Substitutions in a minibinder against ZnuC

A leucine on a target loop lies where the binder's first two helices meet the surface, with binder tyrosines resting against it. The target is ZnuC from Spirochaetota, the ATP-binding protein of a high-affinity zinc uptake system, and the binder is a helical protein of 79 residues. All structures and outcomes here are computed predictions, not measurements.

Target sequence: MSQAAQNEAAMLRQTPSSLDFMDDKEHGVIVEPTLPHPPENVAIWCHDLAFRYREAEVFRNVSFHVHSGEFVVLTGKNGAGKSTLLKLVVGLLEPQQGQVLVFGVSPRRRIESIGYVPQHASFDPAFPIRVEDVVGMGRLSGLSYISKDQKRGDIEWAMEQAEVTDLRARPFSALSGGQRRRVLVARALVGHPRLLVLDEPTANMDIESENKFFEVLARIKKGATILIATHDSDFVSGLADTVLCVGQDSEHPHSVHRHAMEKAEDLPKDIYGSNMLRVRHDIELPDNACCEGKDP

Starting binder: MSEEEKENRAKLLAKAKKLVEDGEIEKSNRYVAAIIRYALYADGKEDMELAFKLFKYLKEYEKMTSEEARKRLMEILGV

This is the structural model for those sequences.
């Protein structure tokens, strides 16, 4: 249908390293846009996004943006489209209408700038892959010319950021769930991404493991934009700068809305951490509320 | 994994195979990296054995001649 017409123009601004693995003829040819986008302080730009699977429409007319350096929490019920939206942002799926840009170009042209932690990662328990090898698999940009010293340094750095250096030689299958999640964060970090996307990474963690995980994210936030999907729609980490709600109520199925947040001072500390924000679902913010100026 | 994701992975694999057959090893390596990345990022079942074999190939690639690299890739990809 018409999903590629405007996206084709935007996609032709892709960097050479991203374009080299996709034949332009077979990938719906990315044409240099005649209307440039001003991407400097916008990490994610979603405009009039429509997407459906063969059998089901997921999004229609979804627009939002995320500024560079933000910690953004994406909330919503399972099945409301959170994972689909994340896959569109990281380039595993293509919009049928509208566009998704990461730092001004299509996500497939920004593969090296995006780290992704999927909700599930399966490894054959009989396949004894070591933690350092799992992390190293994330350093696969189109630049096969990375020196051994640089790659080793990147792996060491990523493991330090995720606090898994002491696990480097252990089989991935031998780790606890919380340890595995932090290793997957290291894998996502090893390429020095500008955008880190996480799909419900603390599901099934106890509170102690979850607190440690968010301490890791707090460190990462200093150097990257973070988009994290979570299941709890009422309370989110105090790290959050913005909360986006996907299909939060029946009036907005297949939509994304920005909601206000406030400090939460009366929460049970044995269930929630001490630094939490309450999501105000009764206070929807306009699309440009995160901007000092006006939305471009 | 969705049908759309499976189709994208199949296209990458076919491109890598064709480039290896044509002797375009450096271009094929870029698709190899994309194949590994798709395996790491998919939220469905992953083919981690293939991804790991390709990862080890890429680690050792700079020590190989073009002929060795082509033969190794053909073996891994089943060409």
């Amino acid at each position: 249908m018409s999903q590629a017409a405007q996206n084709e123009a935007a996609m032709l601004r892709q960097t050479p390293s991203s374009l080299d693995f996709m034949d332009d003829k077979e990938h719906g040819v990315i044409v240099e846009p005649t209307l440039p986008h001003p991407p400097e302080n916008v990490a994610i730009w979603c405009h009039d996004l429509a997407f459906r699977y063969r059998e089901a429409e997921v999004f229609r007319n979804v627009s939002f943006h995320v500024h560079s350096g933000e910690f953004v929490v994406l909330t919503g019920k399972n099945g409301a489209g959170k994972s689909t939206l994340l896959k569109l942002v990281v380039g595993l799926l293509e919009p049928q209408q509208g566009q998704v840009l990461v730092f001004g170009v299509s996500p497939r042209r920004r593969i090296e700038s995006i780290g992704y932690v999927p909700q599930h990662a399966s490894f054959d328990p009989a396949f004894p892959i070591r933690v350092e090898d799992v992390v190293g698999m994330g350093r696969l940009s189109g630049l096969s010319y990375i020196s051994k010293d640089q790659k080793r340094g990147d792996i060491e750095w990523a493991m330090e950021q995720a606090e898994v250096t002491d696990l480097r030689a252990r089989p991935f299958s031998a780790l606890s769930g919380g340890q595995r999640r932090r290793v997957l964060v290291a894998r996502a970090l090893v390429g020095h991404p500008r955008l880190l996307v996480l799909d419900e990474p603390t599901a099934n963690m106890d509170i102690e493991s979850e607190n440690k995980f968010f301490e890791v994210l707090a460190r990462i936030k200093k150097g990257a934009t973070i988009l994290i999907a979570t299941h709890d729609s009422d309370f989110v980490s105090g790290l959050a700068d913005t909360v986006l709600c996907v299909g939060q109520d029946s009036e907005h199925p297949h939509s994304v809305h920005r909601h206000a947040m406030e400090k939460a001072e009366d929460l049970p500390k044995d269930i929630y951490g001490s630094n939490m924000l309450r999501v105000r679902h009764d206070i929807e913010l306009p699309d440009n509320a995160c901007c000092e100026g006006k939305d471009p | 994994m969705s049908e759309e994701e499976k189709e994208n992975r199949a296209k990458l694999l076919a491109k890598a195979k064709k480039l290896v057959e044509d002797g375009e090893i450096e271009k094929s390596n870029r698709y190899v990296a994309a194949i590994i990345r798709y395996a790491l990022y998919a939220d469905g079942k992953e083919d981690m054995e293939l991804a790991f074999k390709l990862f080890k190939y890429l680690k050792e690639y700079e020590k190989m001649t073009s002929e060795e690299a082509r033969k190794r890739l053909m073996e891994i990809l089943g060409v």

Each mutant is made from the reference, the best design so far, and compared with it. Substitutions are always in the binder.

Mutant 1 combines Tyr38→Phe in helix 2 with Phe55→Tyr in helix 3. Tyr38 rests on the target's loop leucine, Leu92, and Phe55 on target Gly136 and Met137. The mutant is a better predicted binder and becomes the reference. Both rings keep their partners, while binder Leu12 leaves target Phe21. A hydroxyl may suit the partly polar surroundings of position 55 more than a place beside a leucine, but the two effects cannot be separated.

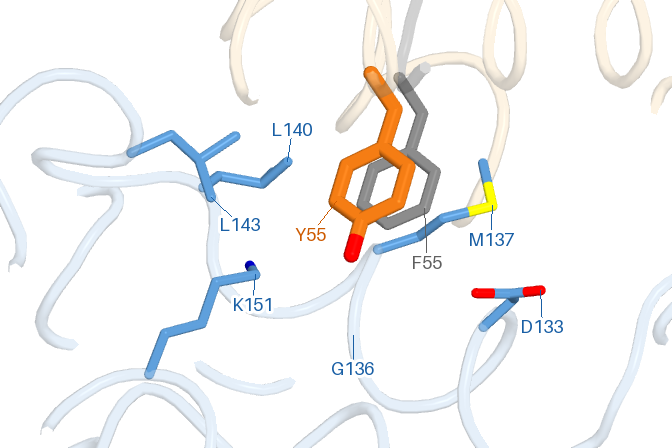
Phe55→Tyr near target Asp133, Gly136, Met137 and Lys151, with the old side chain gray, the new one orange and target residues blue. Each close-up shows one of several predicted models, with close polar atoms joined by dashes; the text follows the consensus of the predictions, so the two can differ.

Mutant 2 makes Phe38→Leu, replacing the ring that lies on target Leu92. It is a far poorer predicted binder. No reliable pose emerges, so there are no new contacts to interpret. Leucine may be too small to cover this hydrophobic spot.

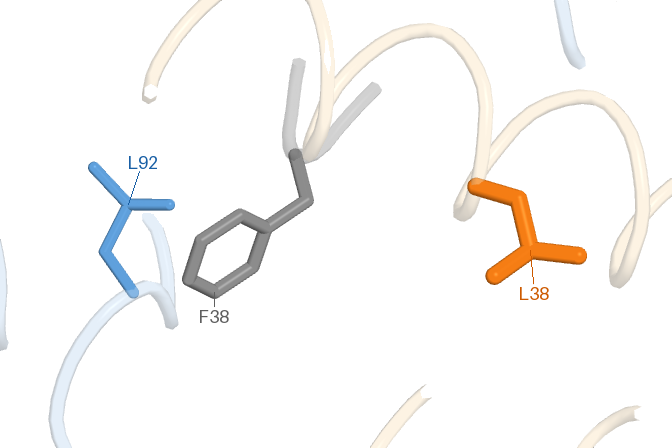
Phe38→Leu beside target Leu92, with the mutant laid onto the reference pose.

Mutant 3 carries Glu4→Gln, Leu40→Ile and Asp43→Asn. On the target, Glu4 of helix 1 touches Tyr53 and the Arg54 backbone, Leu40 of helix 2 meets Met137 and Arg187, and loop residue Asp43 contacts His120 and the Ser122 backbone. The result is a better predicted binder, and all three substitutions carry forward. In a shifted pose, Gln4 hydrogen-bonds to the backbone of target Glu94, and Ile40 keeps the same neighbours. Asn43 lies against target Pro118 and hydrogen-bonds with His120 and Ser122. Amides both donate and accept hydrogen bonds, which may suit these loops, though no single substitution can take the credit.

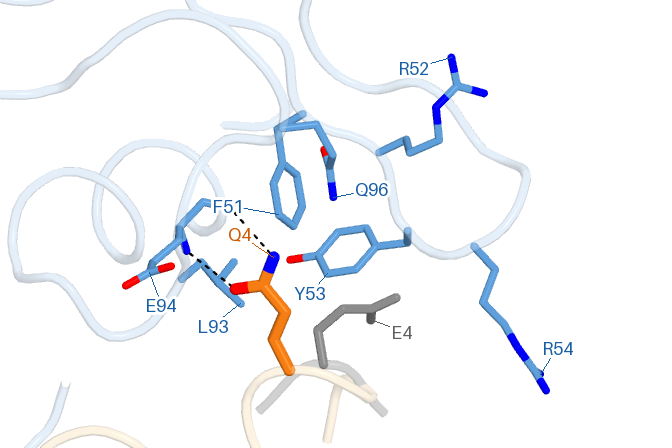
Glu4→Gln among target Tyr53, Arg54, Leu93 and Glu94.

Mutant 4 brings Lys27→Arg and Arg30→Lys in helix 2, and Lys45→His in helix 3. Lys27 has no lasting contact, Arg30 grazes target Pro16 and Tyr145, and Lys45 lies against target Asp124. This is a much poorer predicted binder. Arg27 stays free, Lys30 meets target Leu143, and His45 moves to target Tyr116, Pro118 and Ser122. The pose shifts and binder Gln4 loses target Glu94, so the new contacts may come at the price of a better overall fit.

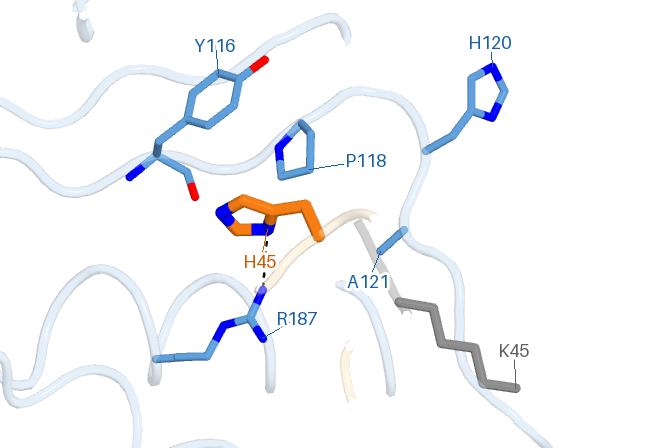
Lys45→His near target Tyr116, Pro118 and His120, with the old binder laid onto the new pose.

Mutant 5 joins Tyr31→Arg, Ile36→Val and Lys59→Met. In helix 2, Tyr31 has no stable partner and Ile36 touches target Leu140, while Lys59 in helix 3 forms a salt bridge with target Asp133. A far poorer predicted binder results. The pose moves, and none of the new side chains holds a steady contact. Losing the hydrophobic packing, the charge pair or both probably accounts for the drop.

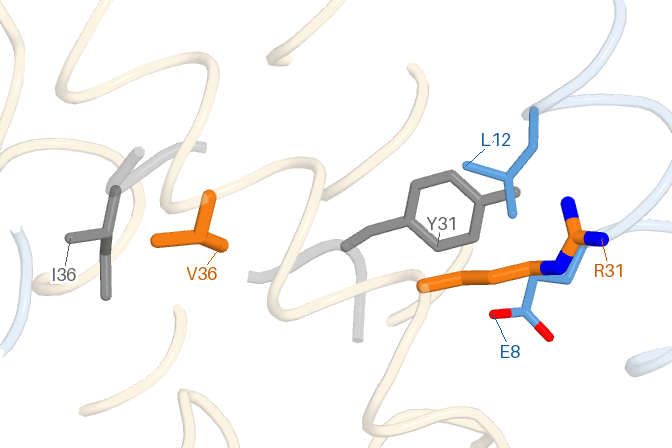
Tyr31→Arg and Ile36→Val with target Glu8 and Leu12, the old binder laid onto the new pose.

Mutant 6, Glu62→Val, replaces a helix 3 residue that forms a salt bridge with target Lys148. It is a comparable predicted binder, and the reference stands. Val62 instead meets target Ala4 and Glu8, and the nearby binder backbone hydrogen-bonds to target Asn7. These contacts may offset the lost bridge.

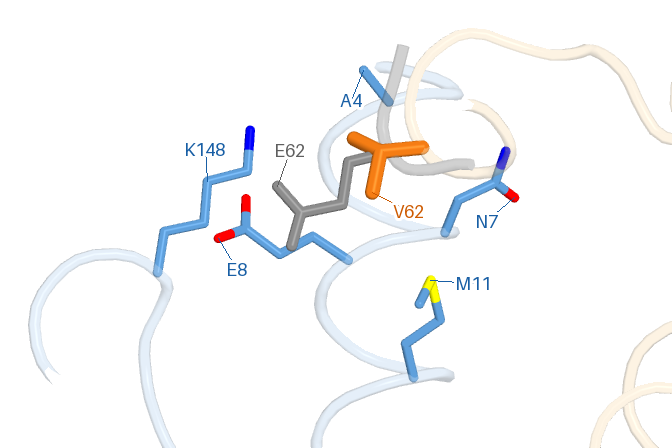
Glu62→Val with target Ala4, Asn7, Glu8 and Lys148.

Mutant 7 makes Phe52→Ile in helix 3, where the ring sits on target Phe127 and Ile129. It is a better predicted binder and takes over as the reference. Ile52 keeps those partners and adds target Phe123 and Met137. Elsewhere, binder Ile36 reaches target Met137, Ala42 reaches target Leu92, and Lys56 bonds to the backbone of target Pro128. A compact, branched side chain seems to let the helices settle more closely.

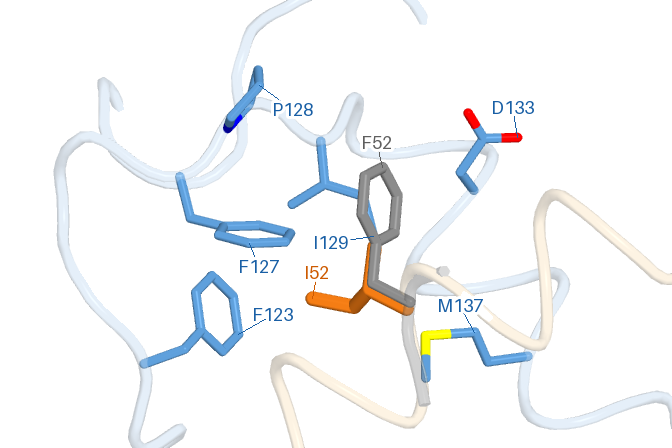
Phe52→Ile among target Phe123, Phe127, Ile129 and Met137.

Mutant 8 is Tyr55→Leu. The tyrosine spans target Asp133, Gly136 and Met137 and hydrogen-bonds to target Lys151. The change gives a much poorer predicted binder. Of those partners, Leu55 retains only Met137. A flat ring probably covers the helix surface at the glycine better, and leucine has no hydroxyl to offer the lysine.

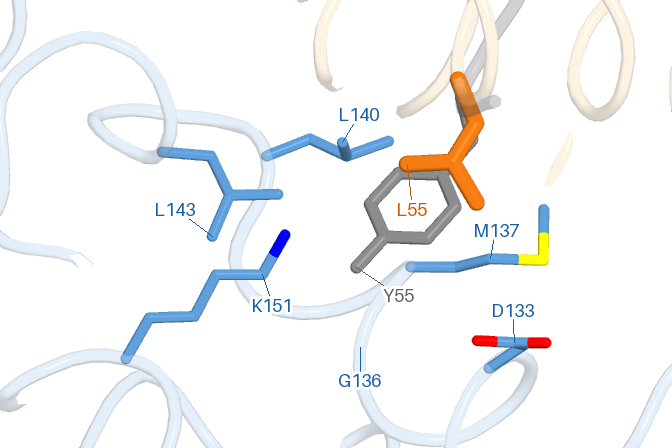
Tyr55→Leu near target Asp133, Gly136, Met137 and Lys151.

Mutant 9, Arg37→Gln, alters a helix 2 residue lying against target Ile111. As a predicted binder it is about equal, and Arg37 stays. Gln37 touches the same isoleucine, suggesting that the contact relies on the side chain's carbon stem more than its charge.

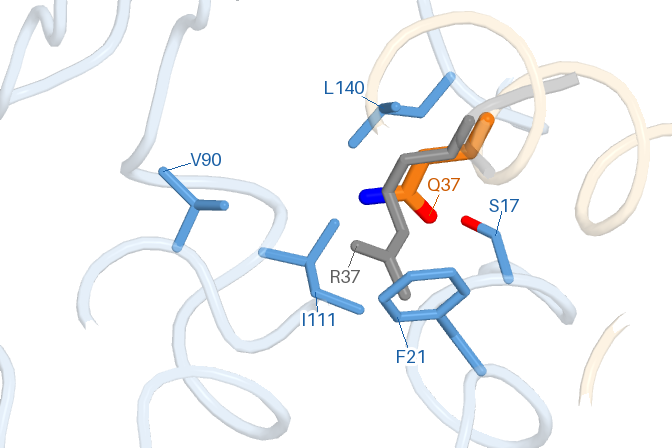
Arg37→Gln with target Phe21, Val90, Ile111 and Leu140.

Mutant 10 pairs Ala33→Val with Ile52→Val. Ala33 in helix 2 only brushes target Leu140, Gly142 and Leu143, while Ile52 sits among target Phe123, Phe127, Ile129 and Met137. The mutant is neither a better nor a poorer predicted binder and is not kept. Val33 gains firmer contact with target Leu140, and Val52 loses target Phe123. The effects may cancel, or both may be small.

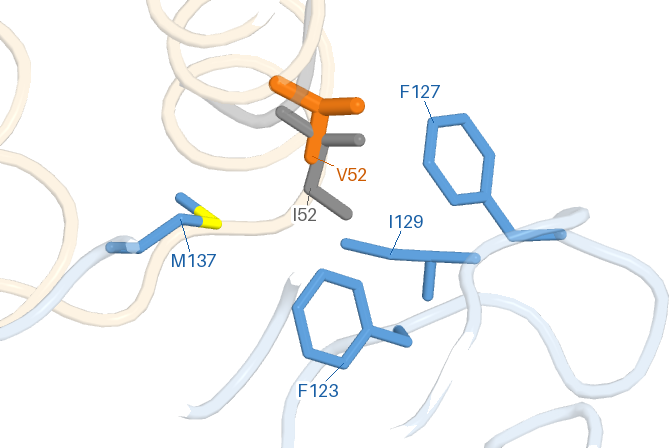
Ile52→Val among target Phe123, Phe127, Ile129 and Met137.

Mutant 11 has Glu5→Leu and Lys45→Asn. Glu5 in helix 1 forms a salt bridge with target Lys87 and lies along target Leu92 and Leu93, while Lys45 now touches target Ser122. It is a poorer predicted binder. Leu5 keeps the leucine contacts without the bridge, and Asn45 hydrogen-bonds to the serine. Binder Ala42 and Lys56 also lose contacts. The missing charge pair is a plausible cause, although it is not tested alone.

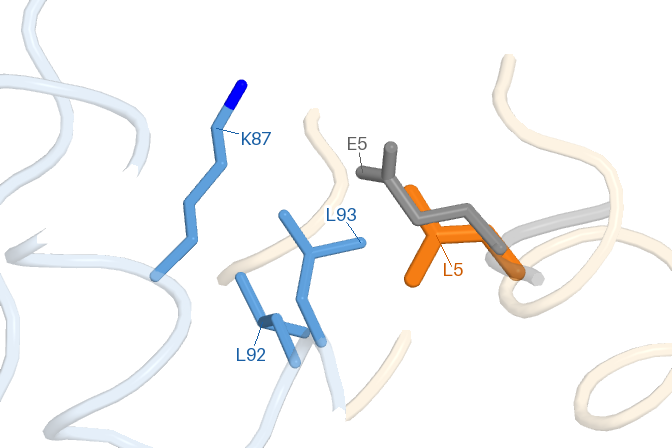
Glu5→Leu beside target Lys87, Leu92 and Leu93.

Mutant 12 makes Tyr41→Leu in helix 2, where the ring contacts target Val90, Leu92 and Tyr116. This yields a better predicted binder and a new reference. Leu41 keeps the same partners, and binder Arg37 gains hydrogen bonds to the backbone of target Ile111 and Ile114. The smaller, nonpolar side chain probably fits this patch while leaving the arginine room to approach.

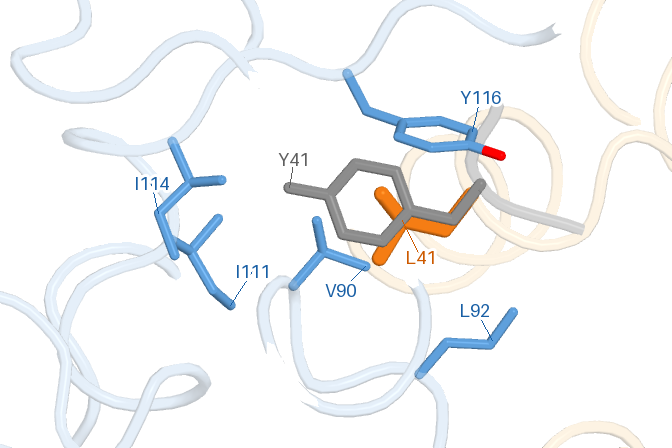
Tyr41→Leu among target Val90, Leu92, Ile111, Ile114 and Tyr116.

Mutant 13 combines Asn8→Ser in helix 1 with Ala33→Gln. Asn8 skims target Leu92 and Arg108, and Ala33 skims target Leu140. It is a similar predicted binder, so the reference holds. Ser8 remains peripheral, and Gln33 bonds to the backbone of target Ser141. The pose shifts and binder Ile36 leaves target Leu140, perhaps cancelling any gain.

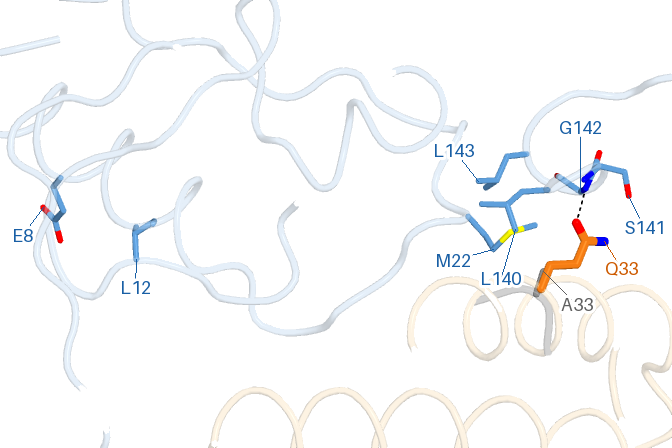
Ala33→Gln near target Leu140, Ser141, Gly142 and Leu143.

Mutant 14 carries Ser2→Leu, Phe38→Leu and Ala42→Phe. Ser2, just before helix 1, touches target Tyr53, while Phe38 and Ala42 in helix 2 both meet target Leu92. The combination is a far poorer predicted binder. Leu2 finds no steady partner, Leu38 and Phe42 scarcely reach target Leu92, and binder Leu41 loses it too. Disrupted packing around that leucine is the likely cause, consistent with the result for Phe38→Leu alone.

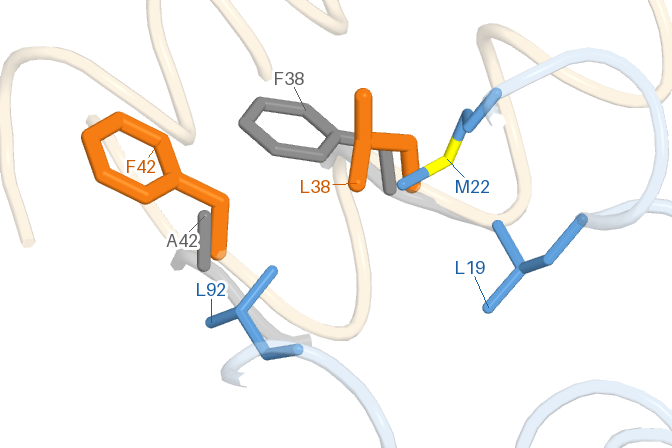
Phe38→Leu and Ala42→Phe with target Leu19, Met22 and Leu92.

The best design overall is mutant 12, a far better predicted binder than the start, with a confidently modelled interface. It carries Glu4→Gln, Tyr38→Phe, Leu40→Ile, Tyr41→Leu, Asp43→Asn, Phe52→Ile and Phe55→Tyr.

Final binder: MSEQEKENRAKLLAKAKKLVEDGEIEKSNRYVAAIIRFAILANGKEDMELAIKLYKYLKEYEKMTSEEARKRLMEILGV

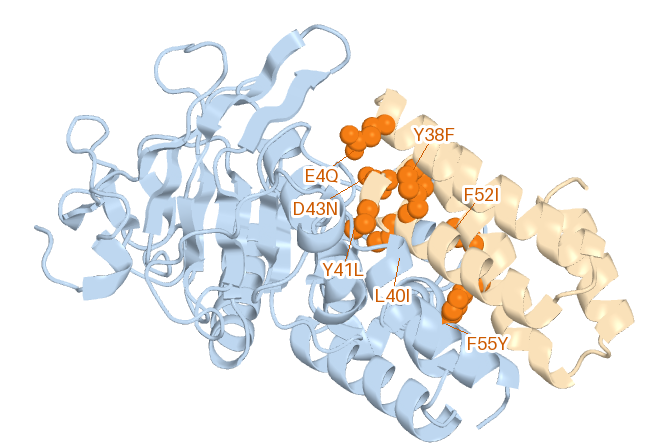
The whole final complex, with the target pale blue, the binder pale orange and side chains that differ from the start as orange spheres.

The predictions favor a binder that covers two hydrophobic patches on ZnuC. Around target Leu92, they favor an aromatic ring at binder position 38, leucine over tyrosine at 41, and possibly a small residue at 42. On the patch formed by target Phe123, Phe127, Ile129, Met137 and Leu140, they favor a branched aliphatic residue at binder position 52 and a tyrosine at 55 that also reaches target Lys151, with isoleucines at 36 and 40 alongside.

The polar preferences are less certain because they come from combined substitutions: amides at binder positions 4 and 43 facing target loop backbone, Glu5 opposite target Lys87, and Lys59 opposite target Asp133. Binder positions 8, 33, 37 and 62 tolerate the replacements tried. The predictions argue most clearly against leucine at 38 or 55, and more tentatively against bulk at 42, replacing Lys45, or giving up the salt bridges at 5 and 59.